Scientist: The target is a bacterial HTH iclR-type domain-containing protein, shown whole or as one domain: MSQNSDAELTPSSPRFTPVQGQYLAFIYAYTQVLGRPPAEADLQRYFHVTPPSVHQMVLTLERLGLLSRQPGVARSIRLLAPPEALPLLRSPDHQPVKSSVQRY

The starting nanobody, numbered sequentially along its chain: QVQLQESGGGLVQAGGSLRLSCAASGSISNIITMGWYRQAPGKEREFVAGILGELFPNYADSVKGRFTISRDNDTVYLQMNSLKPEDTAVYYCAALGRSRRRGGAPGLYWGQGTQVTVSS

Predicted complex (target, then binder):
């Protein structure tokens, strides 16, 4: 009996942090169900973060090659990561902890 | 297979209300997003409302303030108030989730639609 030789490899994605992965998952889910990409304000509202924080994250994801966008054009984000590499989207209350808290 | 079953459509006079519901069943798991689209005769299907998780609703501008989306587990509802003749369409439920097989990409699933007719 052949178990298909494509037995699942460990699901892995291009390296991105857990927080970055949640942004990508949100962009995918929003686009699939709502039929257009999210605006940065939608990210601000879902993730409970400030506009500069969202904008910096979007720029970081673009620099990493995980999305593209047209500067100054709302809702121009296009996801470049493959959908199967994305984590499950968590609810706003269960987002991963950012590792920006440090004691100096 | 996943089945989405809409109900609650019908004929209503302008200014009236209807409540649509859509229940997901079958092999889909981890339904993260559910939503509603509509299609009037001769037009393209358009987004009406969606809800990410259970707490993050979004609306098309044309229905904002008149329609309310809500979700309870695998059932999504659309309360439609102050209905106008231009709201006449077939309304389709949509859901994004994963198959029960682990590691699969999320899939988008559609219902068969329910007719809403708003007479003047």
């Amino acid at each position: 009996m052949s178990q298909n030789s494509d037995a699942e490899l460990t699901p892995s994605s291009p390296r991105f942090t857990p927080v970055q992965g949640q942004y990508l998952a949100f962009i995918y889910a929003y686009t699939q169900v709502l039929g257009r990409p999210p605006a940065e304000a939608d990210l601000q509202r879902y993730f409970h973060v400030t506009p500069p924080s969202v904008h910096q994250m979007v720029l970081t994801l673009e620099r990493l090659g995980l999305l593209s966008r047209q500067p100054g054009v709302a809702r121009s984000i296009r996801l470049l990561a493959p959908p199967e590499a994305l984590p499950l989207l968590r609810s706003p209350d269960h987002q991963p902890v950012k590792s920006s808290v440090q004691r100096y | 297979q996943v089945q989405l079953q809409e109900s609650g459509g019908g004929l209503v006079q302008a200014g009236g209300s209807l409540r649509l519901s859509c229940a997901a069943s079958g092999s889909i798991s981890n339904i993260i997003t559910m939503g509603w689209y509509r299609q009037a005769p001769g037009k393209e299907r358009e987004f009406v409302a969606g809800i990410l998780g259970e707490l993050f609703p979004n609306y098309a501008d044309s229905v904002k303030g008149r329609f309310t989306i809500s979700r309870d587990n695998d059932t999504v509802y659309l309360q439609m108030n102050s209905l106008k003749p231009e709201d006449t369409a077939v309304y389709y439920c949509a859901a994004l989730g994963r198959s029960r097989r682990r590691g699969g990409a999320p899939g988008l699933y559609w219902g068969q639609g329910t007719q809403v007719t708003v007479s003047s």

Colleague: Every structure and every effect on binding here comes from computation, not from an experiment.

Scientist: The first round puts L52→I and F56→L into the binder's CDR2. True or false: this variant is predicted to outperform our reference, the starting design.

Colleague: False, it would underperform. In the reference, L52 lies against target F26, A29 and Y30, and F56 against target F26, D42, R45 and Y46. Earlier branching at 52 and the loss of a ring at 56 could each spoil the fit to this aromatic patch, but the variant has no reliable pose to check.

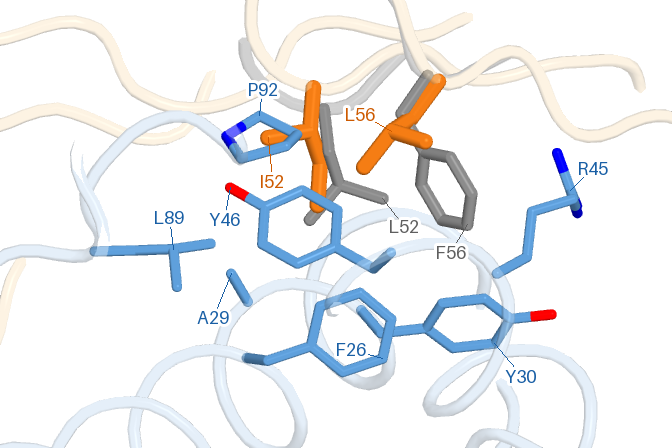
L52→I and F56→L overlaid on the earlier pose near target F26, Y30 and Y46, with old side chains gray, new ones orange and target residues blue. Dashes in these pictures mark polar contacts in a single prediction; the discussion ignores those that don't recur across predictions.

Scientist: Is T33→L in CDR1, together with F56→L, predicted to bind better, worse or the same?

Colleague: Worse. Binder T33 rests on target V33, so leucine seems a reasonable hydrophobic partner, but F56 again gives up its ring. The variant's placement is uncertain, and neither mutation can be singled out.

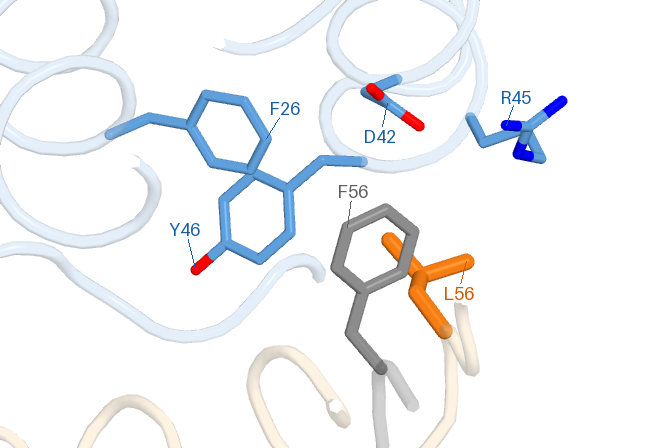
F56→L beside target F26, D42, R45 and Y46.

Scientist: True or false: R102→Y, in CDR3, changes predicted binding very little.

Colleague: True. Neither arginine nor tyrosine keeps steady contact with the target, which probably explains why trading a charge for a ring matters so little. The reference stays.

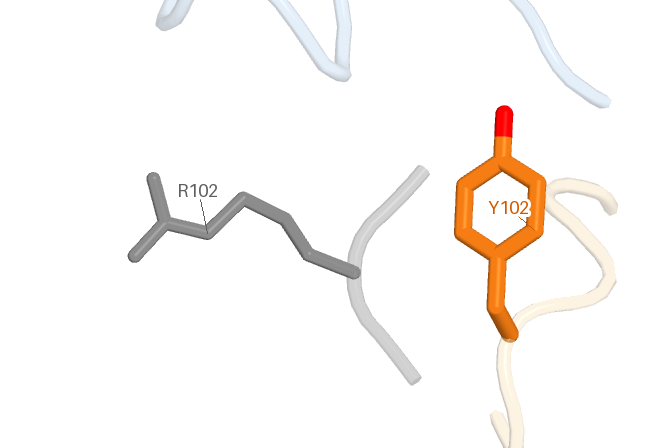
R102→Y with the old binder overlaid on the new pose and no target residue near enough to draw.

Scientist: How is modelled binding affected by F56→L with R98→M?

Colleague: Negatively. R98, in CDR3, hydrogen-bonds to the backbone of target L86 and leans on target L88. Methionine cannot donate that bond, though no dependable pose shows what it does instead. Every variant with F56→L has fallen behind, which casts suspicion on that mutation without isolating it.

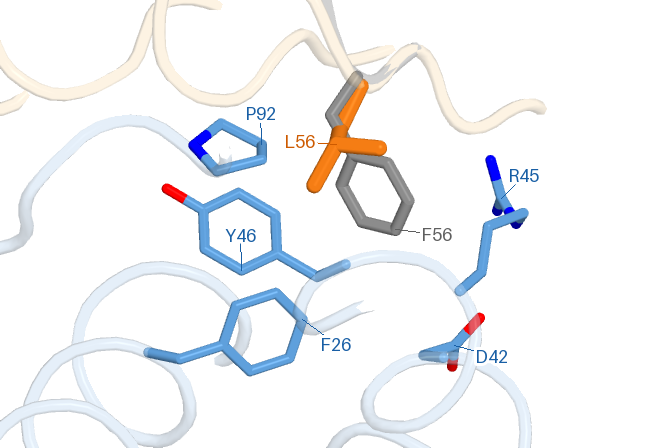
F56→L overlaid on the earlier pose, among target F26, R45, Y46 and P92.

Scientist: What happens to predicted binding when CDR3 carries L96→Y?

Colleague: It probably deteriorates. L96 nestles against Y28, A29 and Q32 on a target helix. Tyrosine brings a ring and a hydroxyl that may be hard to accommodate, but its position is unresolved.

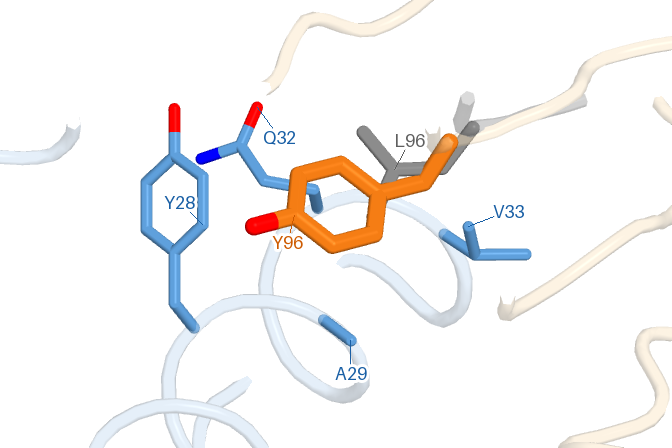
L96→Y beside target Y28, A29, Q32 and V33.

Scientist: Is predicted binding lost with N58→L in CDR2 plus L96→F?

Colleague: No, it's roughly preserved, though without a trustworthy pose. Binder N58 touches target L34 and hydrogen-bonds to target R45, and leucine could keep only the nonpolar contact. The tie hints that a ring at 96 is tolerable without the hydroxyl, but the mutations might also offset each other. The reference is unchanged.

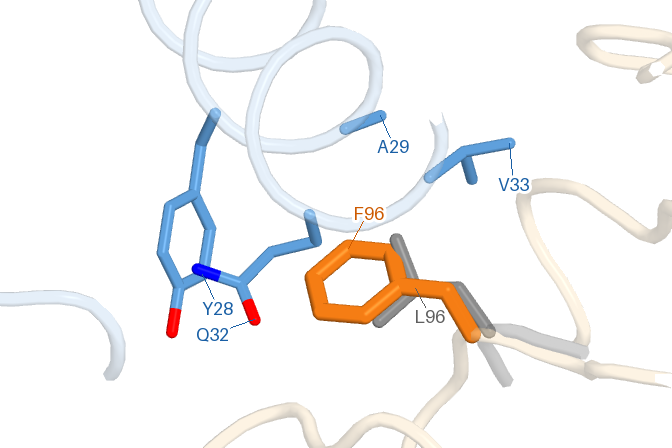
L96→F beside target Y28, A29, Q32 and V33.

Scientist: True or false: L108→V, in CDR3, would outperform the reference in the predictions.

Colleague: False, it would underperform. L108 only grazes target Q32 and V33. The shorter valine may lose that reach or support the loop less well; the model cannot place this variant with confidence.

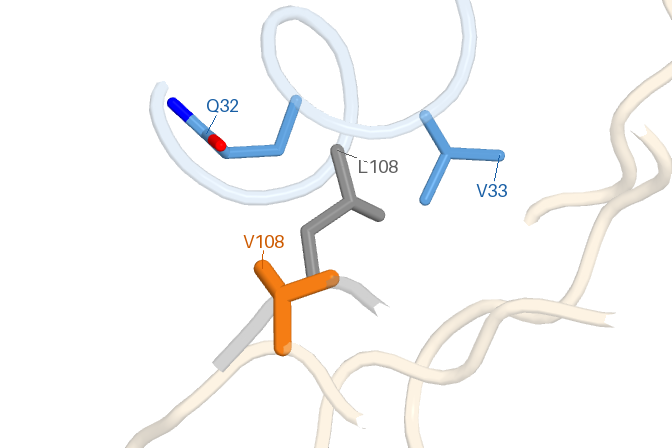
L108→V next to target Q32 and V33.

Scientist: And is L108→S expected to be better, worse or the same?

Colleague: Worse, again with no settled pose. Serine is small and polar, valine is nonpolar, and both fall short. I infer that leucine's length matters more than its light contact suggests.

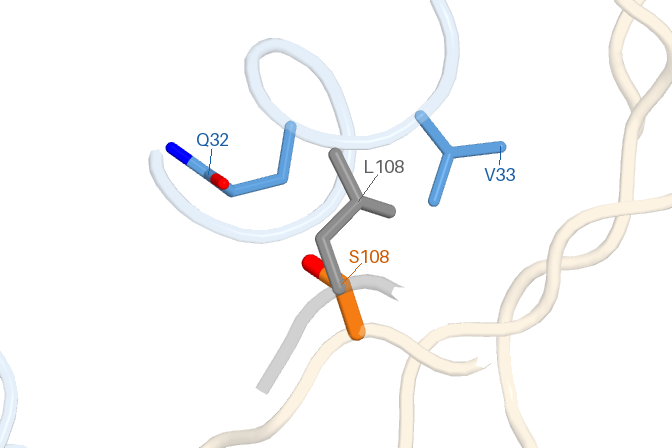
L108→S next to target Q32 and V33.

Scientist: True or false: the binder's G35→N, in CDR1, changes computed binding very little.

Colleague: False; it deteriorates. The glycine just brushes target V33. There may be no room for a side chain there, although the pose is too uncertain to show a clash.

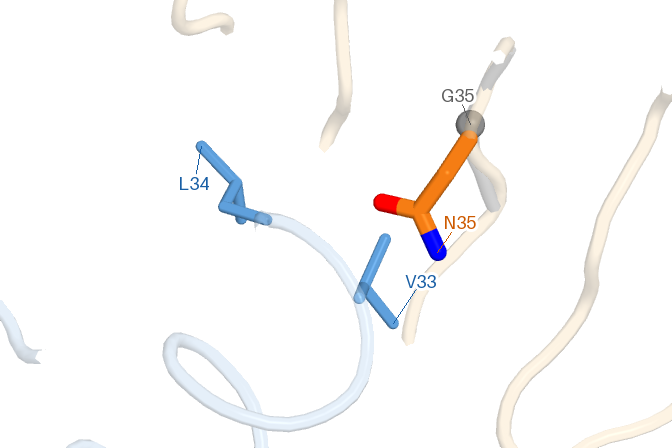
Binder G35→N overlaid on the earlier pose near target V33 and L34.

Scientist: How does N58→E affect predicted binding?

Colleague: Positively. The hydrogen bond to target R45 becomes a salt bridge, and the longer side chain reaches target Y30 while staying against L34. The like charge of target D42 is close, but the gains apparently outweigh it. This variant becomes the reference.

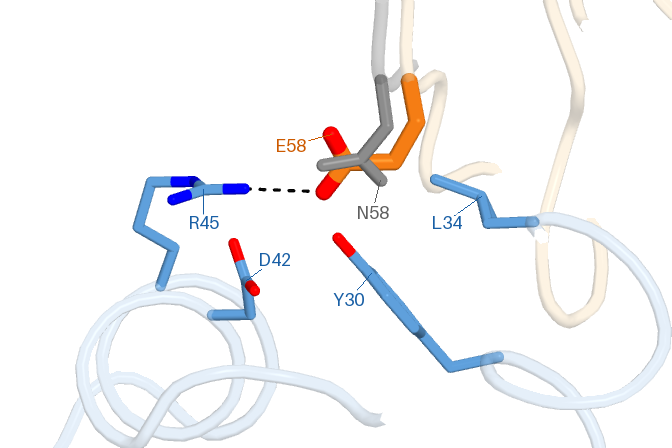
N58→E among target Y30, L34, D42 and R45.

Scientist: What happens in the model with L52→F and E58→G?

Colleague: Binding probably deteriorates. Glycine removes the side chain that pairs with target R45, and phenylalanine adds bulk where leucine meets target F26, A29 and Y30. Either could be responsible, and no reliable pose emerges.

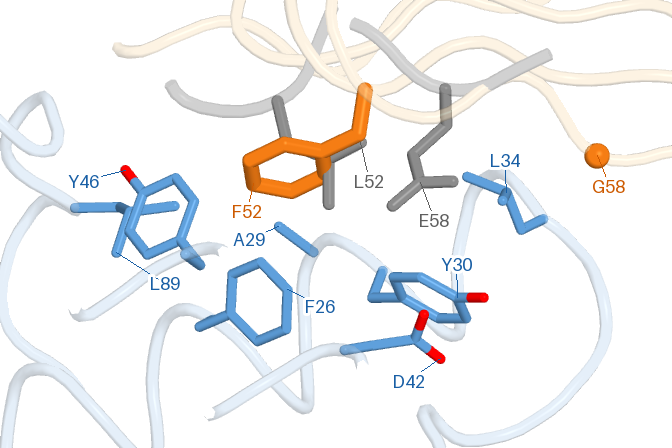
L52→F and E58→G near target F26, A29, Y30, L34 and D42.

Scientist: Is predicted binding lost with T33→D in CDR1 and L55→R in CDR2?

Colleague: No, it's gained, by a large margin. L55 only skimmed target S91, whereas R55 lies against target D93 and forms a salt bridge with it. Binder D33 trades threonine's packing on target V33 for glancing contacts with A29, V33 and L89, while binder L52 now packs against V33. The salt bridge is a tempting explanation, but the mutations arrive together. Both carry into the new reference.

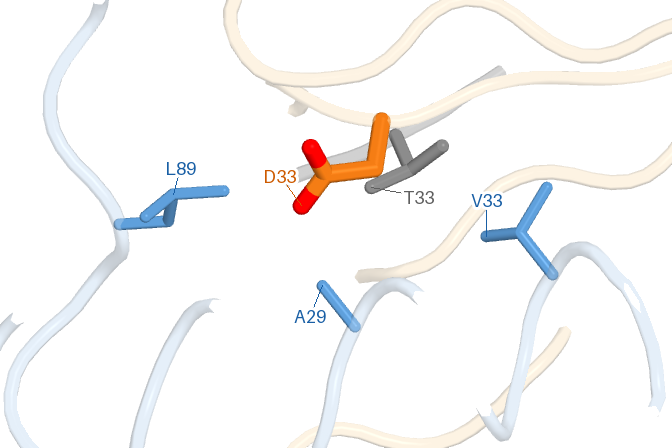
T33→D near target A29, V33 and L89.

Scientist: True or false: R55→N with R98→F would be predicted to beat that reference.

Colleague: False, it would fall far behind. Asparagine, short and neutral, loses the salt bridge and merely skirts target S91, P92 and D93. F98 rests on target L88, which R98 only grazes in this reference. Target V33 gains contact with binder D33 but loses binder L52. The result fits an important charge pair at 55, though F98 may share the blame.

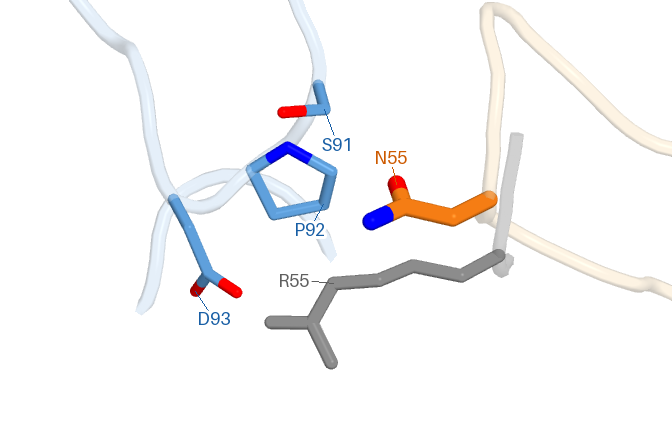
R55→N beside target S91, P92 and D93.

Scientist: Is D33→L with P106→V, in CDR3, modelled as better, worse or the same?

Colleague: Much worse, and the binder sits differently. Its L33 replaces light contacts with packing on target Y30 and V33. P106 lay against target Y28 and hydrogen-bonded to it through the backbone; V106 instead meets target L89 and S91, with a backbone-to-backbone bond to L89. Losing proline's rigidity may contribute, but the new contacts belong to another pose and don't explain the drop.

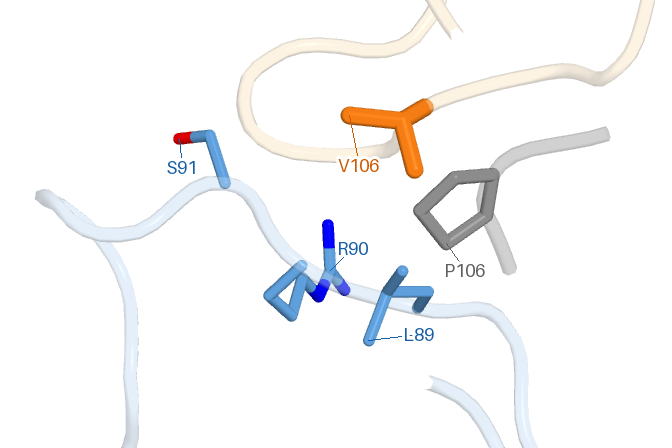
P106→V near target L89, R90 and S91, with the old binder overlaid on the new pose.

Scientist: True or false: M34→G, in the binder's CDR1, changes predicted binding very little.

Colleague: False; it improves. Methionine and glycine alike hardly touch target V33, so the effect looks indirect. Binder D33 settles onto target A29 and R55 onto target S91 and P92, while P106 loses its packing on target Y28. Glycine may let the loops seat differently. G34 joins the reference.

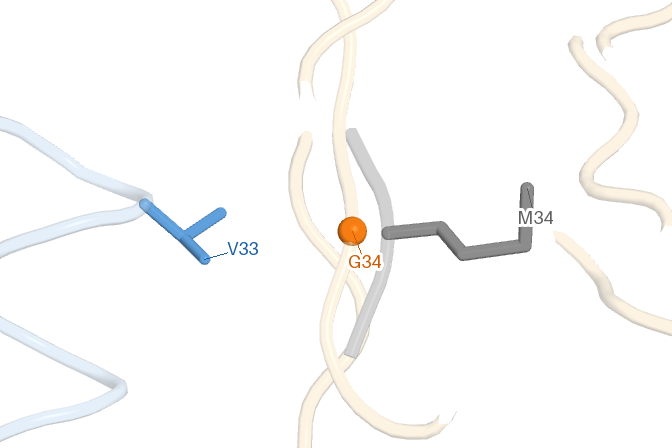
Binder M34→G near target V33.

Scientist: How is computed binding affected by S99→R in CDR3?

Colleague: It isn't, really. Neither residue holds a steady contact with the target, so the added charge seems to find no partner. Binder R55 slips off target P92 at no evident cost. The reference keeps S99.

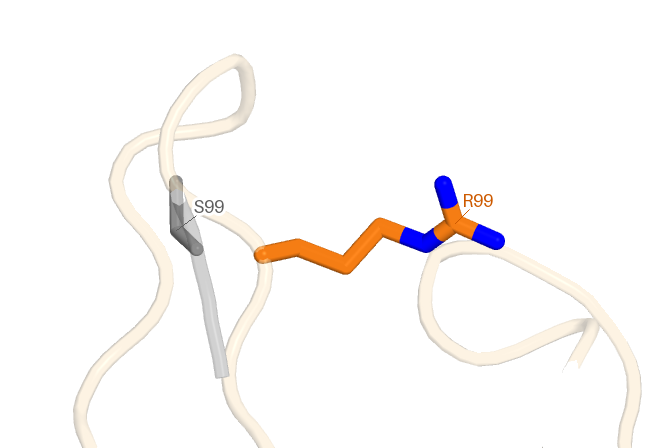
S99→R, with no target residue near enough to draw.

Scientist: What happens to predicted binding with the binder's G34→S?

Colleague: It probably deteriorates. Serine also just brushes target V33, but other contacts shift. Binder A105 and P106 gain packing on target E84 and Y28, respectively, while binder Y37 and L108 lose theirs on V33 and R55 leaves P92. Glycine beats both methionine and serine, suggesting that flexibility or the absence of a side chain is what helps.

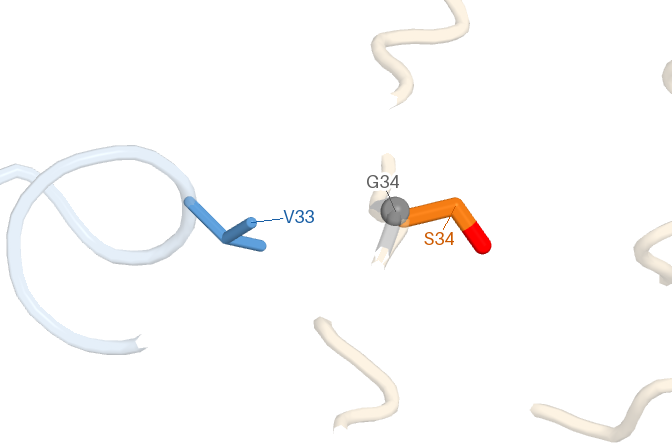
Binder G34→S near target V33.

Scientist: Is modelled binding lost with G53→Y and F56→W in CDR2?

Colleague: Yes, it declines sharply. G53 sat lightly beside target Y46 and the loop from L89 to P92, and tyrosine now presses on R90 and S91. W56 keeps target R45 and Y46 but loses phenylalanine's contacts with F26 and P92. Binder R55 comes off S91 and P92, and D33 off A29, although L96 gains target V33 and P106 regains Y28. Together, the larger rings may crowd CDR2 out of place.

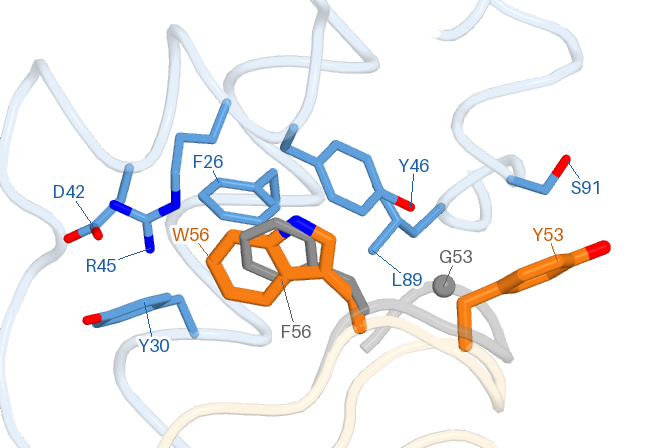
G53→Y and F56→W among target F26, R45, Y46, L89 and S91.

Scientist: True or false: L52→T would outperform the reference in predicted binding.

Colleague: False, it would underperform badly. L52 spans target F26, A29, Y30 and V33. The smaller, more polar threonine meets target Y30 and L34 in a different pose. This mutation comes alone, so it is good evidence that leucine's hydrophobic bulk helps hold the arrangement.

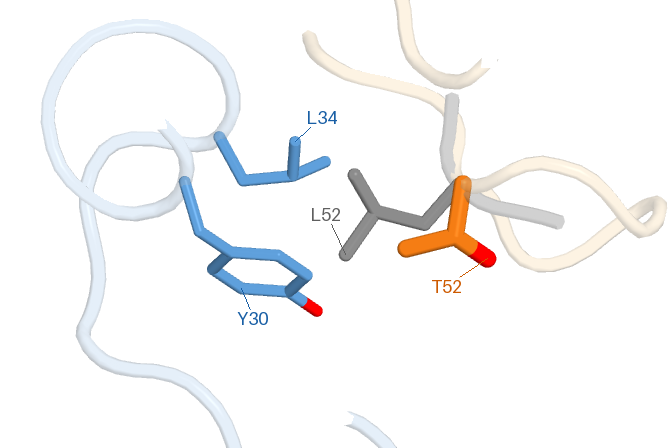
L52→T near target Y30 and L34, with the old binder overlaid on the new pose.

Scientist: Which design is best overall?

Colleague: The one carrying T33→D, M34→G, L55→R and N58→E. It is predicted to bind far better than the start, and its modelled interface is confident.

Its sequence is: QVQLQESGGGLVQAGGSLRLSCAASGSISNIIDGGWYRQAPGKEREFVAGILGERFPEYADSVKGRFTISRDNDTVYLQMNSLKPEDTAVYYCAALGRSRRRGGAPGLYWGQGTQVTVSS

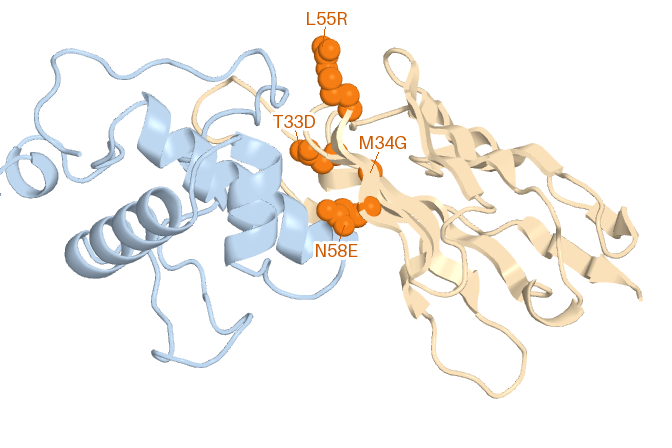
The final complex, with the target pale blue, the binder pale orange and side chains that differ from the start as orange spheres.

Scientist: So what does this target want from a binder?

Colleague: The predictions favor a closely fitted hydrophobic core with charge pairs around it. Binder L52 covers target F26, A29, Y30 and V33, and F56 lies against target F26, R45, Y46 and P92. In the framework, Y37 packs on target V33 and hydrogen-bonds to the backbone of target V33, L34 and G35, while F47 meets L34. Binder L96 and L108 cover the helix around target Q32, with I32 and R98 resting on target L88 and P106 on target P83.

For the charge pairs, they favor glutamate at binder 58, facing target R45, and arginine at 55, facing target D93. The arginine's gain comes jointly with aspartate at 33, which rests on target A29. Glycine is preferred at binder 34 and 35.

They argue against threonine at 52, tyrosine at 96 and shorter side chains at 108. Resizing F56 or enlarging G53 also looks risky, though those mutations only appear in combinations. The mutations at 99 and 102, which make no steady contact with the target, bring no predicted benefit.